The target, an ABC-type transport auxiliary lipoprotein component domain-containing protein from Enterovibrio: MKKILIFSLAIFSLVGCSSTPTPKTTTYLLPIVDVSKRVYKKGEPILVVQPVKVADYLSNNGLAYRTAKNEVVIAQYNLWGEDVSEQISERLTAELKRTNAAIWPTEPSAALNALDSKTLQVNVVQFDGDYQGNATIAGEWTLMNANGDIVMSKGFEIKEPLATEGYPALVDALSATLNKLAKDIASTMQDN

The starting design, a 63-residue minibinder: SDEEMERALKFARILAEDFVDDPEAFSEEAEKMLSNLGLTPEQMEEMKKRFKEKFEEVKKEEQ

This is the structural model for those sequences.
Amino acid sequence: MKKILIFSLAIFSLVGCSSTPTPKTTTYLLPIVDVSKRVYKKGEPILVVQPVKVADYLSNNGLAYRTAKNEVVIAQYNLWGEDVSEQISERLTAELKRTNAAIWPTEPSAALNALDSKTLQVNVVQFDGDYQGNATIAGEWTLMNANGDIVMSKGFEIKEPLATEGYPALVDALSATLNKLAKDIASTMQDN
Amino acid sequence: SDEEMERALKFARILAEDFVDDPEAFSEEAEKMLSNLGLTPEQMEEMKKRFKEKFEEVKKEEQ
């Protein structure tokens, strides 16, 4: 009893005296896309980009990565500065605007509800890194006409390798997946 | 392959940052990740060592 009590107290004292600083929290944003050179021209077709829907595990603030095929870690100290859904929505709209002169992609608004415009819906089921050194965006997009009819729909799975180590490289690779997704959407719409 | 191992190492720092306060959890998650890469026993031991080295590096940086 005495030896156990002394040993327990020593262990407790060591833990209590070892005050580890709280790890620093880092907050990330996807890079901003410069669209300042695009000007809306009268008669240009408008594409309404609906707020992107994301899988529930992406509704957390932490960046996500997979340690196994079906196992995800949500970062505790490396956080998104804005909701993943909002960031993807803004980024896809901007990338489509920057790279596709034939359409004017924009967010929904009351003024646009009075216009005859197409609508883009994007559902993202994966937006994370993995143990193999890749970032992945996966999901499905759907293009609808002004009547709400489906014009086309396409599944996607896009991977980008991390160029260097750590969370900054993961953010850059995730950003690159969005560039490729925007190109895929634009090229598919043009071919039809 | 050496390329496959180098790509996995880019996540060693990420894992170390997330588990910096829990060395046992880091070791568990690292072993799980590495077991999914199809490594030989020699490659597995090398990678475990390199992951542990990265963990110690990150832990020192956080102090």
């Amino acid at each position: 009893m005495k030896k156990i009590l002394i040993f327990s107290l020593a262990i407790f004292s060591l833990v209590g005296c070892s005050s580890t600083p709280t790890p620093k929290t880092t907050t990330y944003l996807l890079p901003i896309v410069d669209v300042s050179k695009r000007v809306y021209k009268k008669g240009e077709p408008i594409l309404v980009v609906q707020p992107v829907k994301v899988a529930d595990y992406l509704s957390n603030n932490g960046l996500a990565y997979r340690t196994a095929k079906n196992e995800v870690v949500i970062a505790q100290y490396n956080l998104w500065g804005e909701d993943v859904s909002e960031q993807i929505s803004e980024r896809l709209t901007a990338e489509l605007k920057r790279t596709n002169a034939a359409i004017w992609p924009t967010e929904p608004s009351a003024a646009l509800n009075a216009l005859d415009s197409k609508t883009l819906q994007v559902n993202v089921v994966q937006f994370d890194g993995d143990y193999q050194g890749n970032a992945t965006i996966a999901g499905e997009w759907t293009l609808m006409n002004a009547n709400g009819d489906i014009v086309m729909s396409k599944g996607f799975e896009i991977k980008e390798p991390l160029a260097t180590e750590g969370y900054p490289a993961l953010v850059d690779a995730l950003s690159a997946t969005l560039n490729k997704l925007a190109k895929d959407i634009a090229s598919t719409m043009q071919d039809n | 392959s050496d390329e496959e191992m180098e790509r996995a190492l880019k996540f060693a720092r990420i894992l170390a940052e997330d588990f910096v306060d829990d060395p046992e959890a880091f070791s568990e998650e690292a072993e799980k990740m590495l077991s999914n890469l199809g490594l030989t026993p020699e490659q597995m031991e090398e990678m475990k060592k390199r992951f542990k080295e990265k963990f110690e590096e990150v832990k020192k940086e956080e102090q």

Binder helix 1 lies across target Tyr65, Leu162, Tyr167 and Leu170. Helix 2 meets target Thr67, Glu71 and Tyr131, while helix 3 reaches target Glu165. Every structure and binding outcome here is computed, not measured.

Problem: Binder Phe11 rests on target Tyr65, Leu162 and nearby residues, and Leu37 on target Tyr131, while Val20 and Glu62 graze target Pro23. What does F11G+V20K+L37E+E62K do?

Solution: By the model, this candidate is far less likely to bind. Lys20 finds target Tyr77, but Gly11 and Glu37 make little contact, and Asp18 loses target Tyr65. Removing two hydrophobic side chains probably hurts, though neither mutation is isolated.

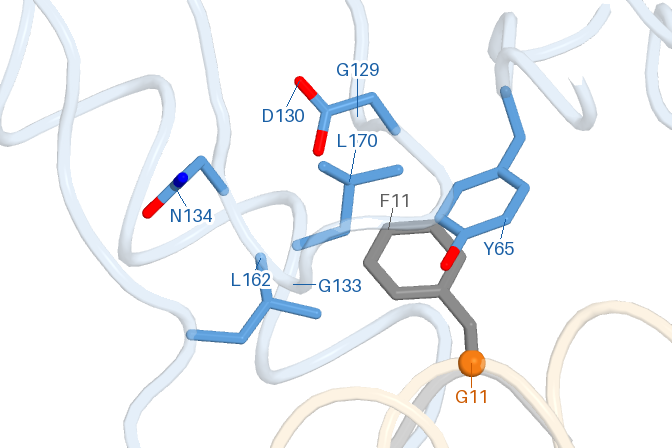
F11G near target Tyr65, Asp130 and Leu162, with the old side chain gray, the new one orange and target residues blue. Dashes in these pictures mark polar contacts in a single prediction; the text goes by what most predictions agree on, which may be fewer bonds.

Problem: Binder Arg7 and Glu17 hydrogen-bond to target Gln132 and Asn78 respectively, Asn36 meets target Tyr131, and Glu62 is peripheral. How does R7Q+E17V+N36Q+E62N fare?

Solution: Predicted binding is about as likely, so the starting design stays. Val17 cannot keep the hydrogen bond, but Gln7 bonds to the target backbone at Gly133 and Leu162, and Gln36 adds target Ala68. Gains may offset losses.

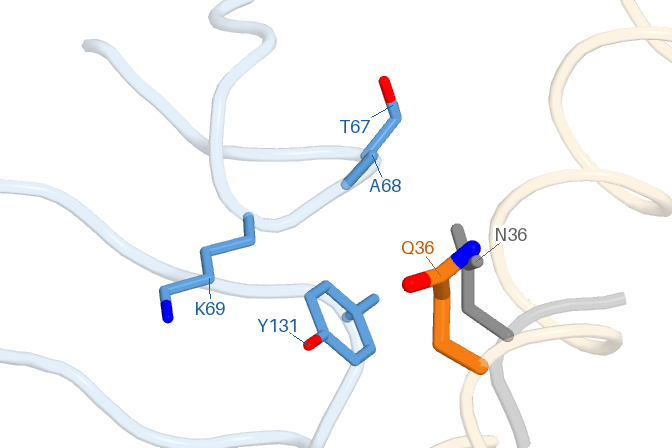
N36Q near target Thr67, Ala68 and Tyr131.

Problem: Binder Glu62, at the end of helix 3, brushes target Pro23 and Lys24. What about E62N alone?

Solution: The model sees little difference, and the mutation is set aside. Asn62 only skims target Pro21, apparently trading one marginal contact for another.

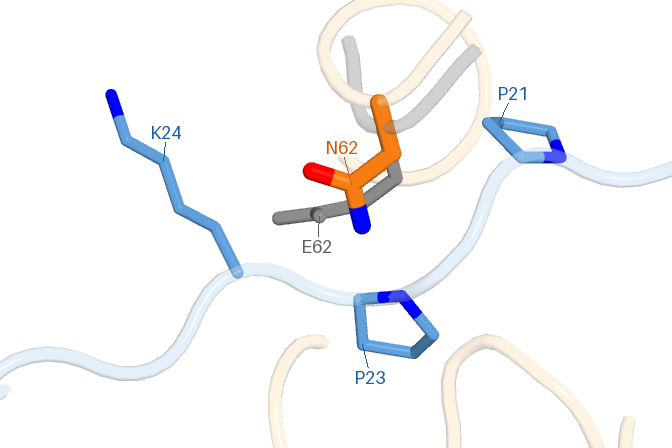
E62N near target Pro21, Pro23 and Lys24.

Problem: Binder Ile14 and Leu15 cover target Tyr65, Glu29 hydrogen-bonds to target Thr67, and Leu37 meets target Tyr131. What follows from I14L+L15K+E29Q+L37P?

Solution: Binding becomes far less likely by the model, which cannot place the binder reliably. A charge in the hydrophobic patch and a backbone-disrupting proline in helix 2 are both plausible causes.

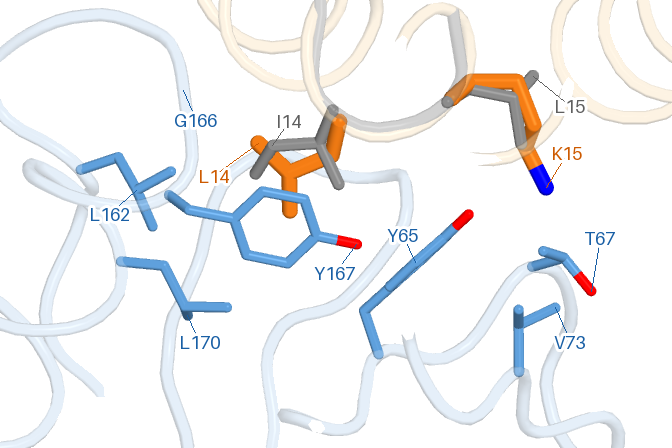
I14L+L15K near target Tyr65, Tyr167 and Leu170.

Problem: Binder Lys54, on helix 3, forms a salt bridge with target Glu165. What does K54L do?

Solution: The candidate is far less likely to bind, by the model. Leucine makes no lasting target contact, suggesting that the charge pair helps anchor this helix.

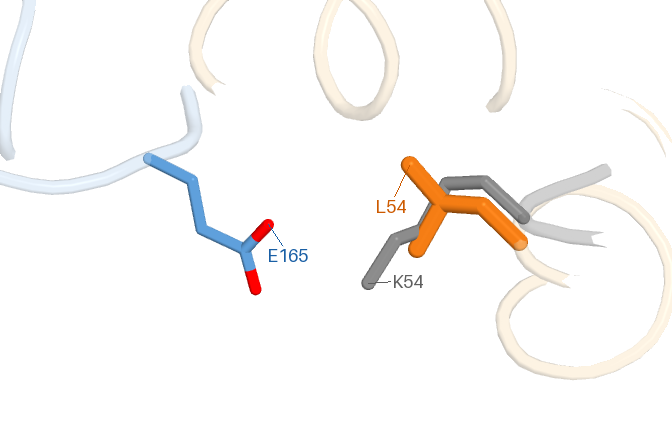
K54L near target Glu165.

Problem: Binder Met33, on helix 2, lies against target Thr67 and Tyr131. How does M33A fare?

Solution: The model finds it more likely to bind, making it the best design so far. Ala33 retains target Tyr131, binder Phe11 shifts its contacts toward that ring, and Leu37 gains target Gln132. The smaller side chain may let its neighbours settle.

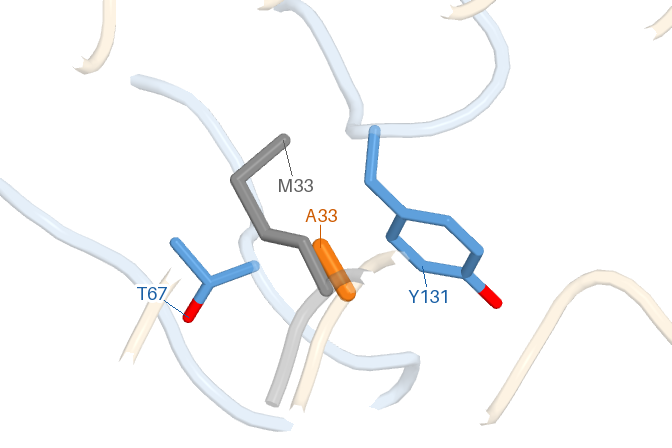
M33A near target Thr67 and Tyr131.

Problem: Binder Ala8, on helix 1, lightly contacts target Tyr131, Gln132 and Gly133. What happens with A8N?

Solution: Predicted binding is far less likely, and no dependable arrangement emerges. A larger, polar side chain may fit poorly so close to this target loop.

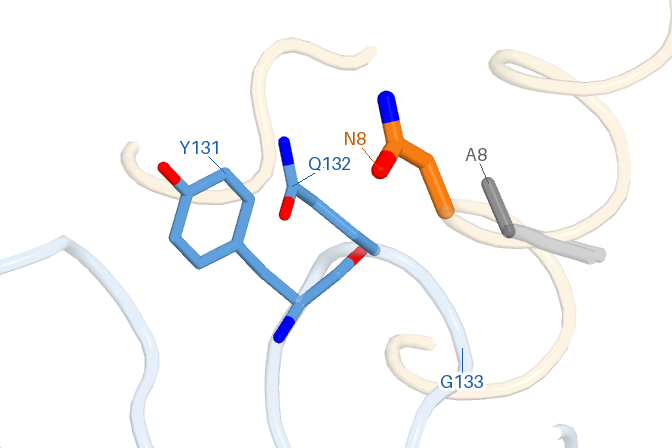
A8N near target Tyr131, Gln132 and Gly133.

Problem: With Ala33 in place, binder Glu62 has no consistent target contact. What does E62N do here?

Solution: This candidate is more likely to bind, by the model, and is carried forward. Asn62 grazes target Pro21 and Pro23. Binder Ile14 and Glu17 gain hydrogen bonds to target Tyr167 and Asn78, though Asp18 loses its bond to that tyrosine. The earlier neutral result suggests an indirect effect that depends on the surrounding sequence.

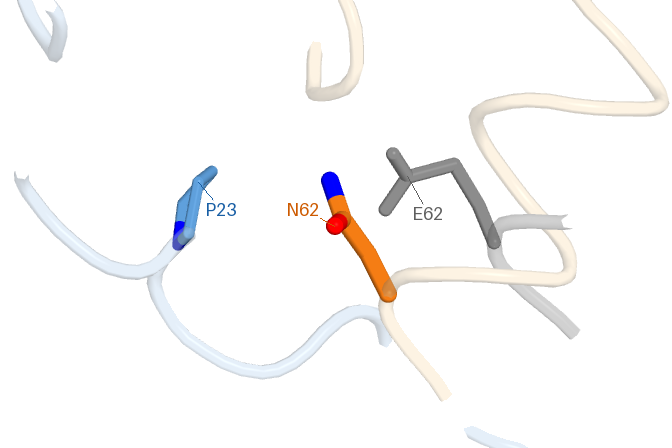
E62N near target Pro23.

Problem: Binder Arg13 lies on target Glu165, Glu17 and Glu29 hydrogen-bond to target Asn78 and Thr67, and Lys32 pairs with target Glu71. What comes of R13F+E17L+E29V+K32A?

Solution: By the model, binding is far less likely. The nonpolar replacements preserve some packing but lose both hydrogen bonds and the salt bridge, and helix 1 sheds backbone bonds too. Packing alone seems unable to replace this polar network.

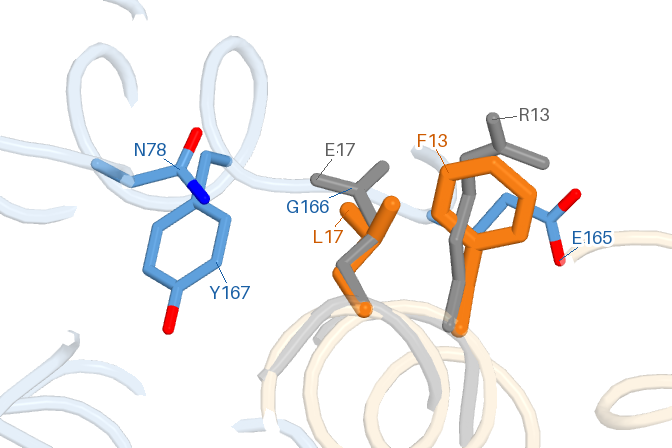
R13F+E17L near target Asn78, Glu165 and Tyr167.

Problem: Binder Lys10 hydrogen-bonds to target Leu162 and Ala163, and Asp18 to target Tyr65 and Gln76, while Ala8 and Asn36 border target Tyr131. How does A8Y+K10N+D18V+N36I fare?

Solution: It is predicted to be far less likely to bind. Asn10 still bonds to the target backbone, and Tyr8 and Ile36 meet target Gln132 and Tyr131. Val18, however, trades its hydrogen bonds for contact with target Val73, one possible cause among the four mutations.

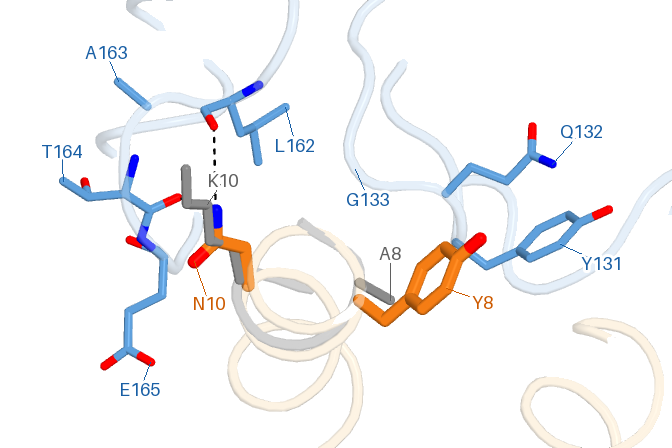
A8Y+K10N near target Gln132, Leu162 and Glu165.

Problem: Binder Arg7 grazes target Gly133, Glu17 bonds to target Asn78, Lys32 pairs with target Glu71, and Leu37 covers target Tyr131 and Gln132. What does R7T+E17A+K32L+L37W do?

Solution: The model rates binding far less likely. Trp37 keeps leucine's partners, and Thr7 and Leu32 rest on target Gly133 and Ala68. The hydrogen bond and salt bridge disappear, which may outweigh the added packing.

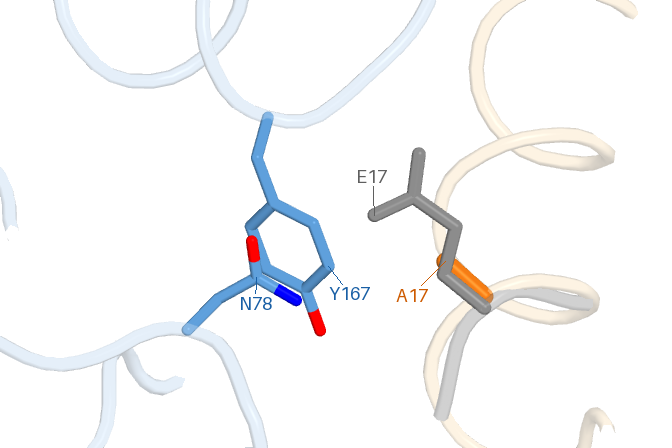
E17A near target Asn78 and Tyr167.

Problem: Binder Leu15, on helix 1, sits against target Tyr65. What about L15M?

Solution: The candidate is less likely to bind, by the model. Methionine also reaches target Thr67, but the backbones of binder Ile14 and Asp18 lose bonds to target Tyr167 and Gln76. The longer chain may nudge the helix out of position.

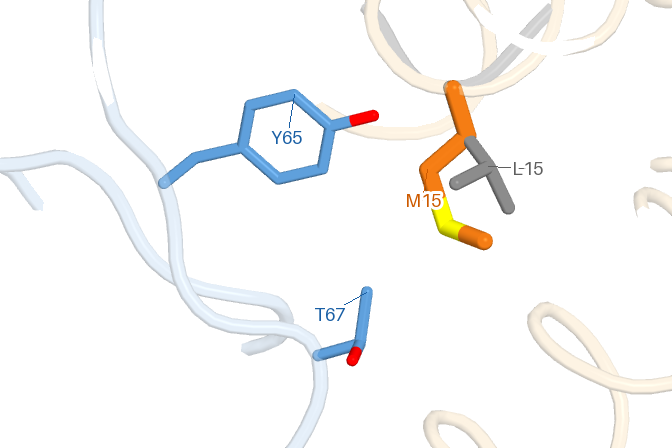
L15M near target Tyr65 and Thr67.

Problem: Binder Asp22, in the loop after helix 1, has no regular target partner. What does D22N do?

Solution: The modelled likelihood of binding holds about level, and the mutation is not kept. Asn22 also lacks a partner, so this charge probably matters little, despite new contacts elsewhere.

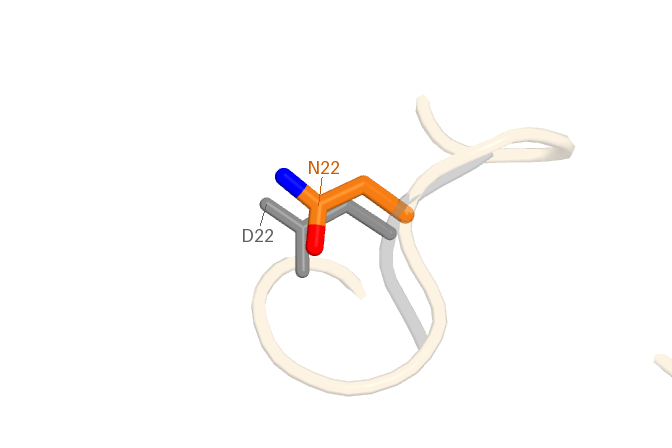
D22N, with no target residue near enough to draw.

Problem: Binder Asn36, on helix 2, leans on target Tyr131. How does N36Q fare alone?

Solution: It is about as likely to bind, by the model, and is left out. Glutamine hydrogen-bonds to target Tyr131 and the Thr67 backbone, while binder Leu37 loses target Gln132. The new bonds may merely replace bonds to water.

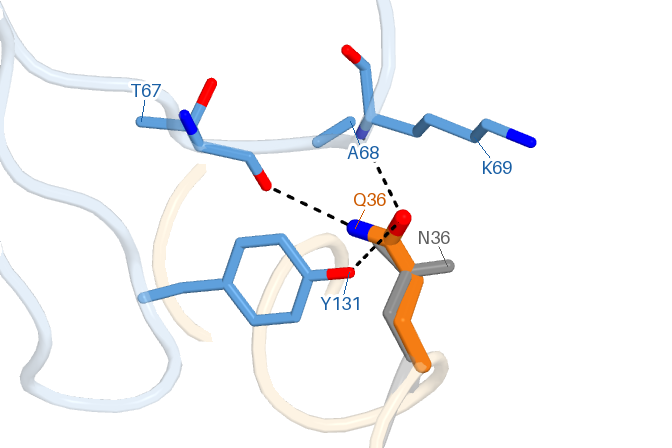
N36Q beside target Thr67, Ala68 and Tyr131.

Problem: Binder Glu29 bonds to target Thr67 but sits near the like charge of target Glu71. On helix 3, Met44, Phe51 and Lys59 lack persistent target contacts. What follows from E29M+M44F+F51Y+K59R?

Solution: Binding is more likely by the model, and all four are kept. Met29 rests on target Thr67, Arg59 reaches target Pro21, Tyr51 brushes target Tyr131, and Phe44 stays off the interface. Binder Asn36 and Asn62 gain bonds to the target backbone at Thr67 and Thr22. Relief of charge repulsion may contribute, but no single mutation can be credited.

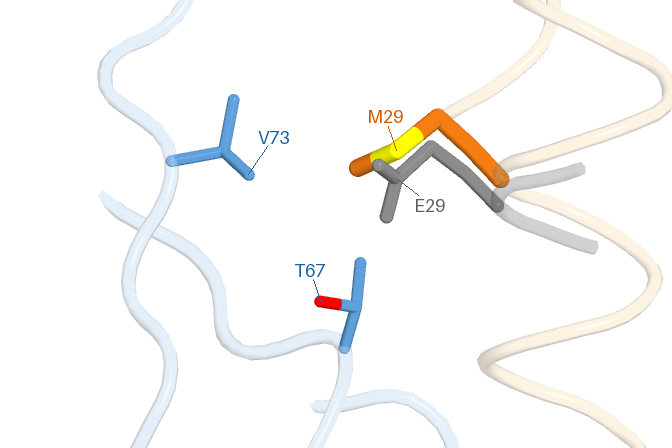
E29M near target Thr67 and Val73.

Problem: Binder Ile14, on helix 1, nestles among target Tyr65, Gly166, Tyr167 and Leu170. What does I14K do?

Solution: The model makes this candidate far less likely to bind. Lysine touches the same residues, but hydrogen bonds to target Gln76 vanish, as does its own backbone bond to target Tyr167. Burying a charge in this hydrophobic pocket is probably costly.

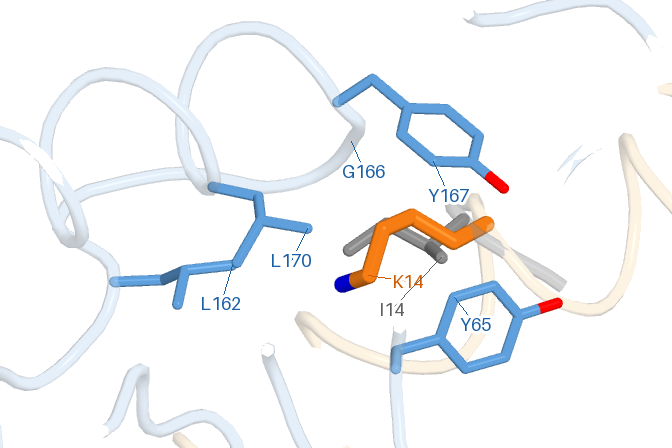
I14K near target Tyr65, Tyr167 and Leu170.

The best design overall carries E29M+M33A+M44F+F51Y+K59R+E62N: SDEEMERALKFARILAEDFVDDPEAFSEMAEKALSNLGLTPEQFEEMKKRYKEKFEEVRKENQ

By the model, it is far more likely to bind than the starting design, and its interface is predicted with confidence.

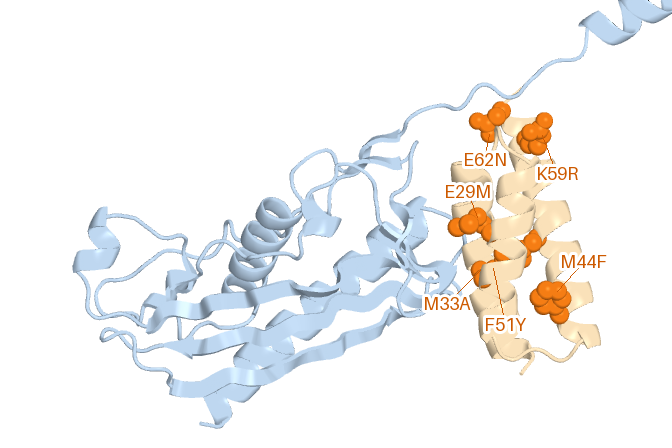
The final complex, with the target pale blue, the binder pale orange and the changed side chains as orange spheres.

The predictions favor a hydrophobic centre, with binder Phe11, Ile14 and Leu15 around target Tyr65, and Leu37 on target Tyr131. Polar binder residues surround it: Lys10, Glu17 and Asp18 supply hydrogen bonds, while Lys32 and Lys54 pair with target Glu71 and Glu165. Single mutations support Ile14, Leu15 and Lys54, whereas evidence for the others comes from combinations.

They also favor small side chains at binder positions 8 and 33, Asn62 once Ala33 is present, and possibly an uncharged residue at 29. They disfavor a charge at 14, methionine at 15, asparagine at 8, and exchanging the rim's salt bridges for nonpolar side chains.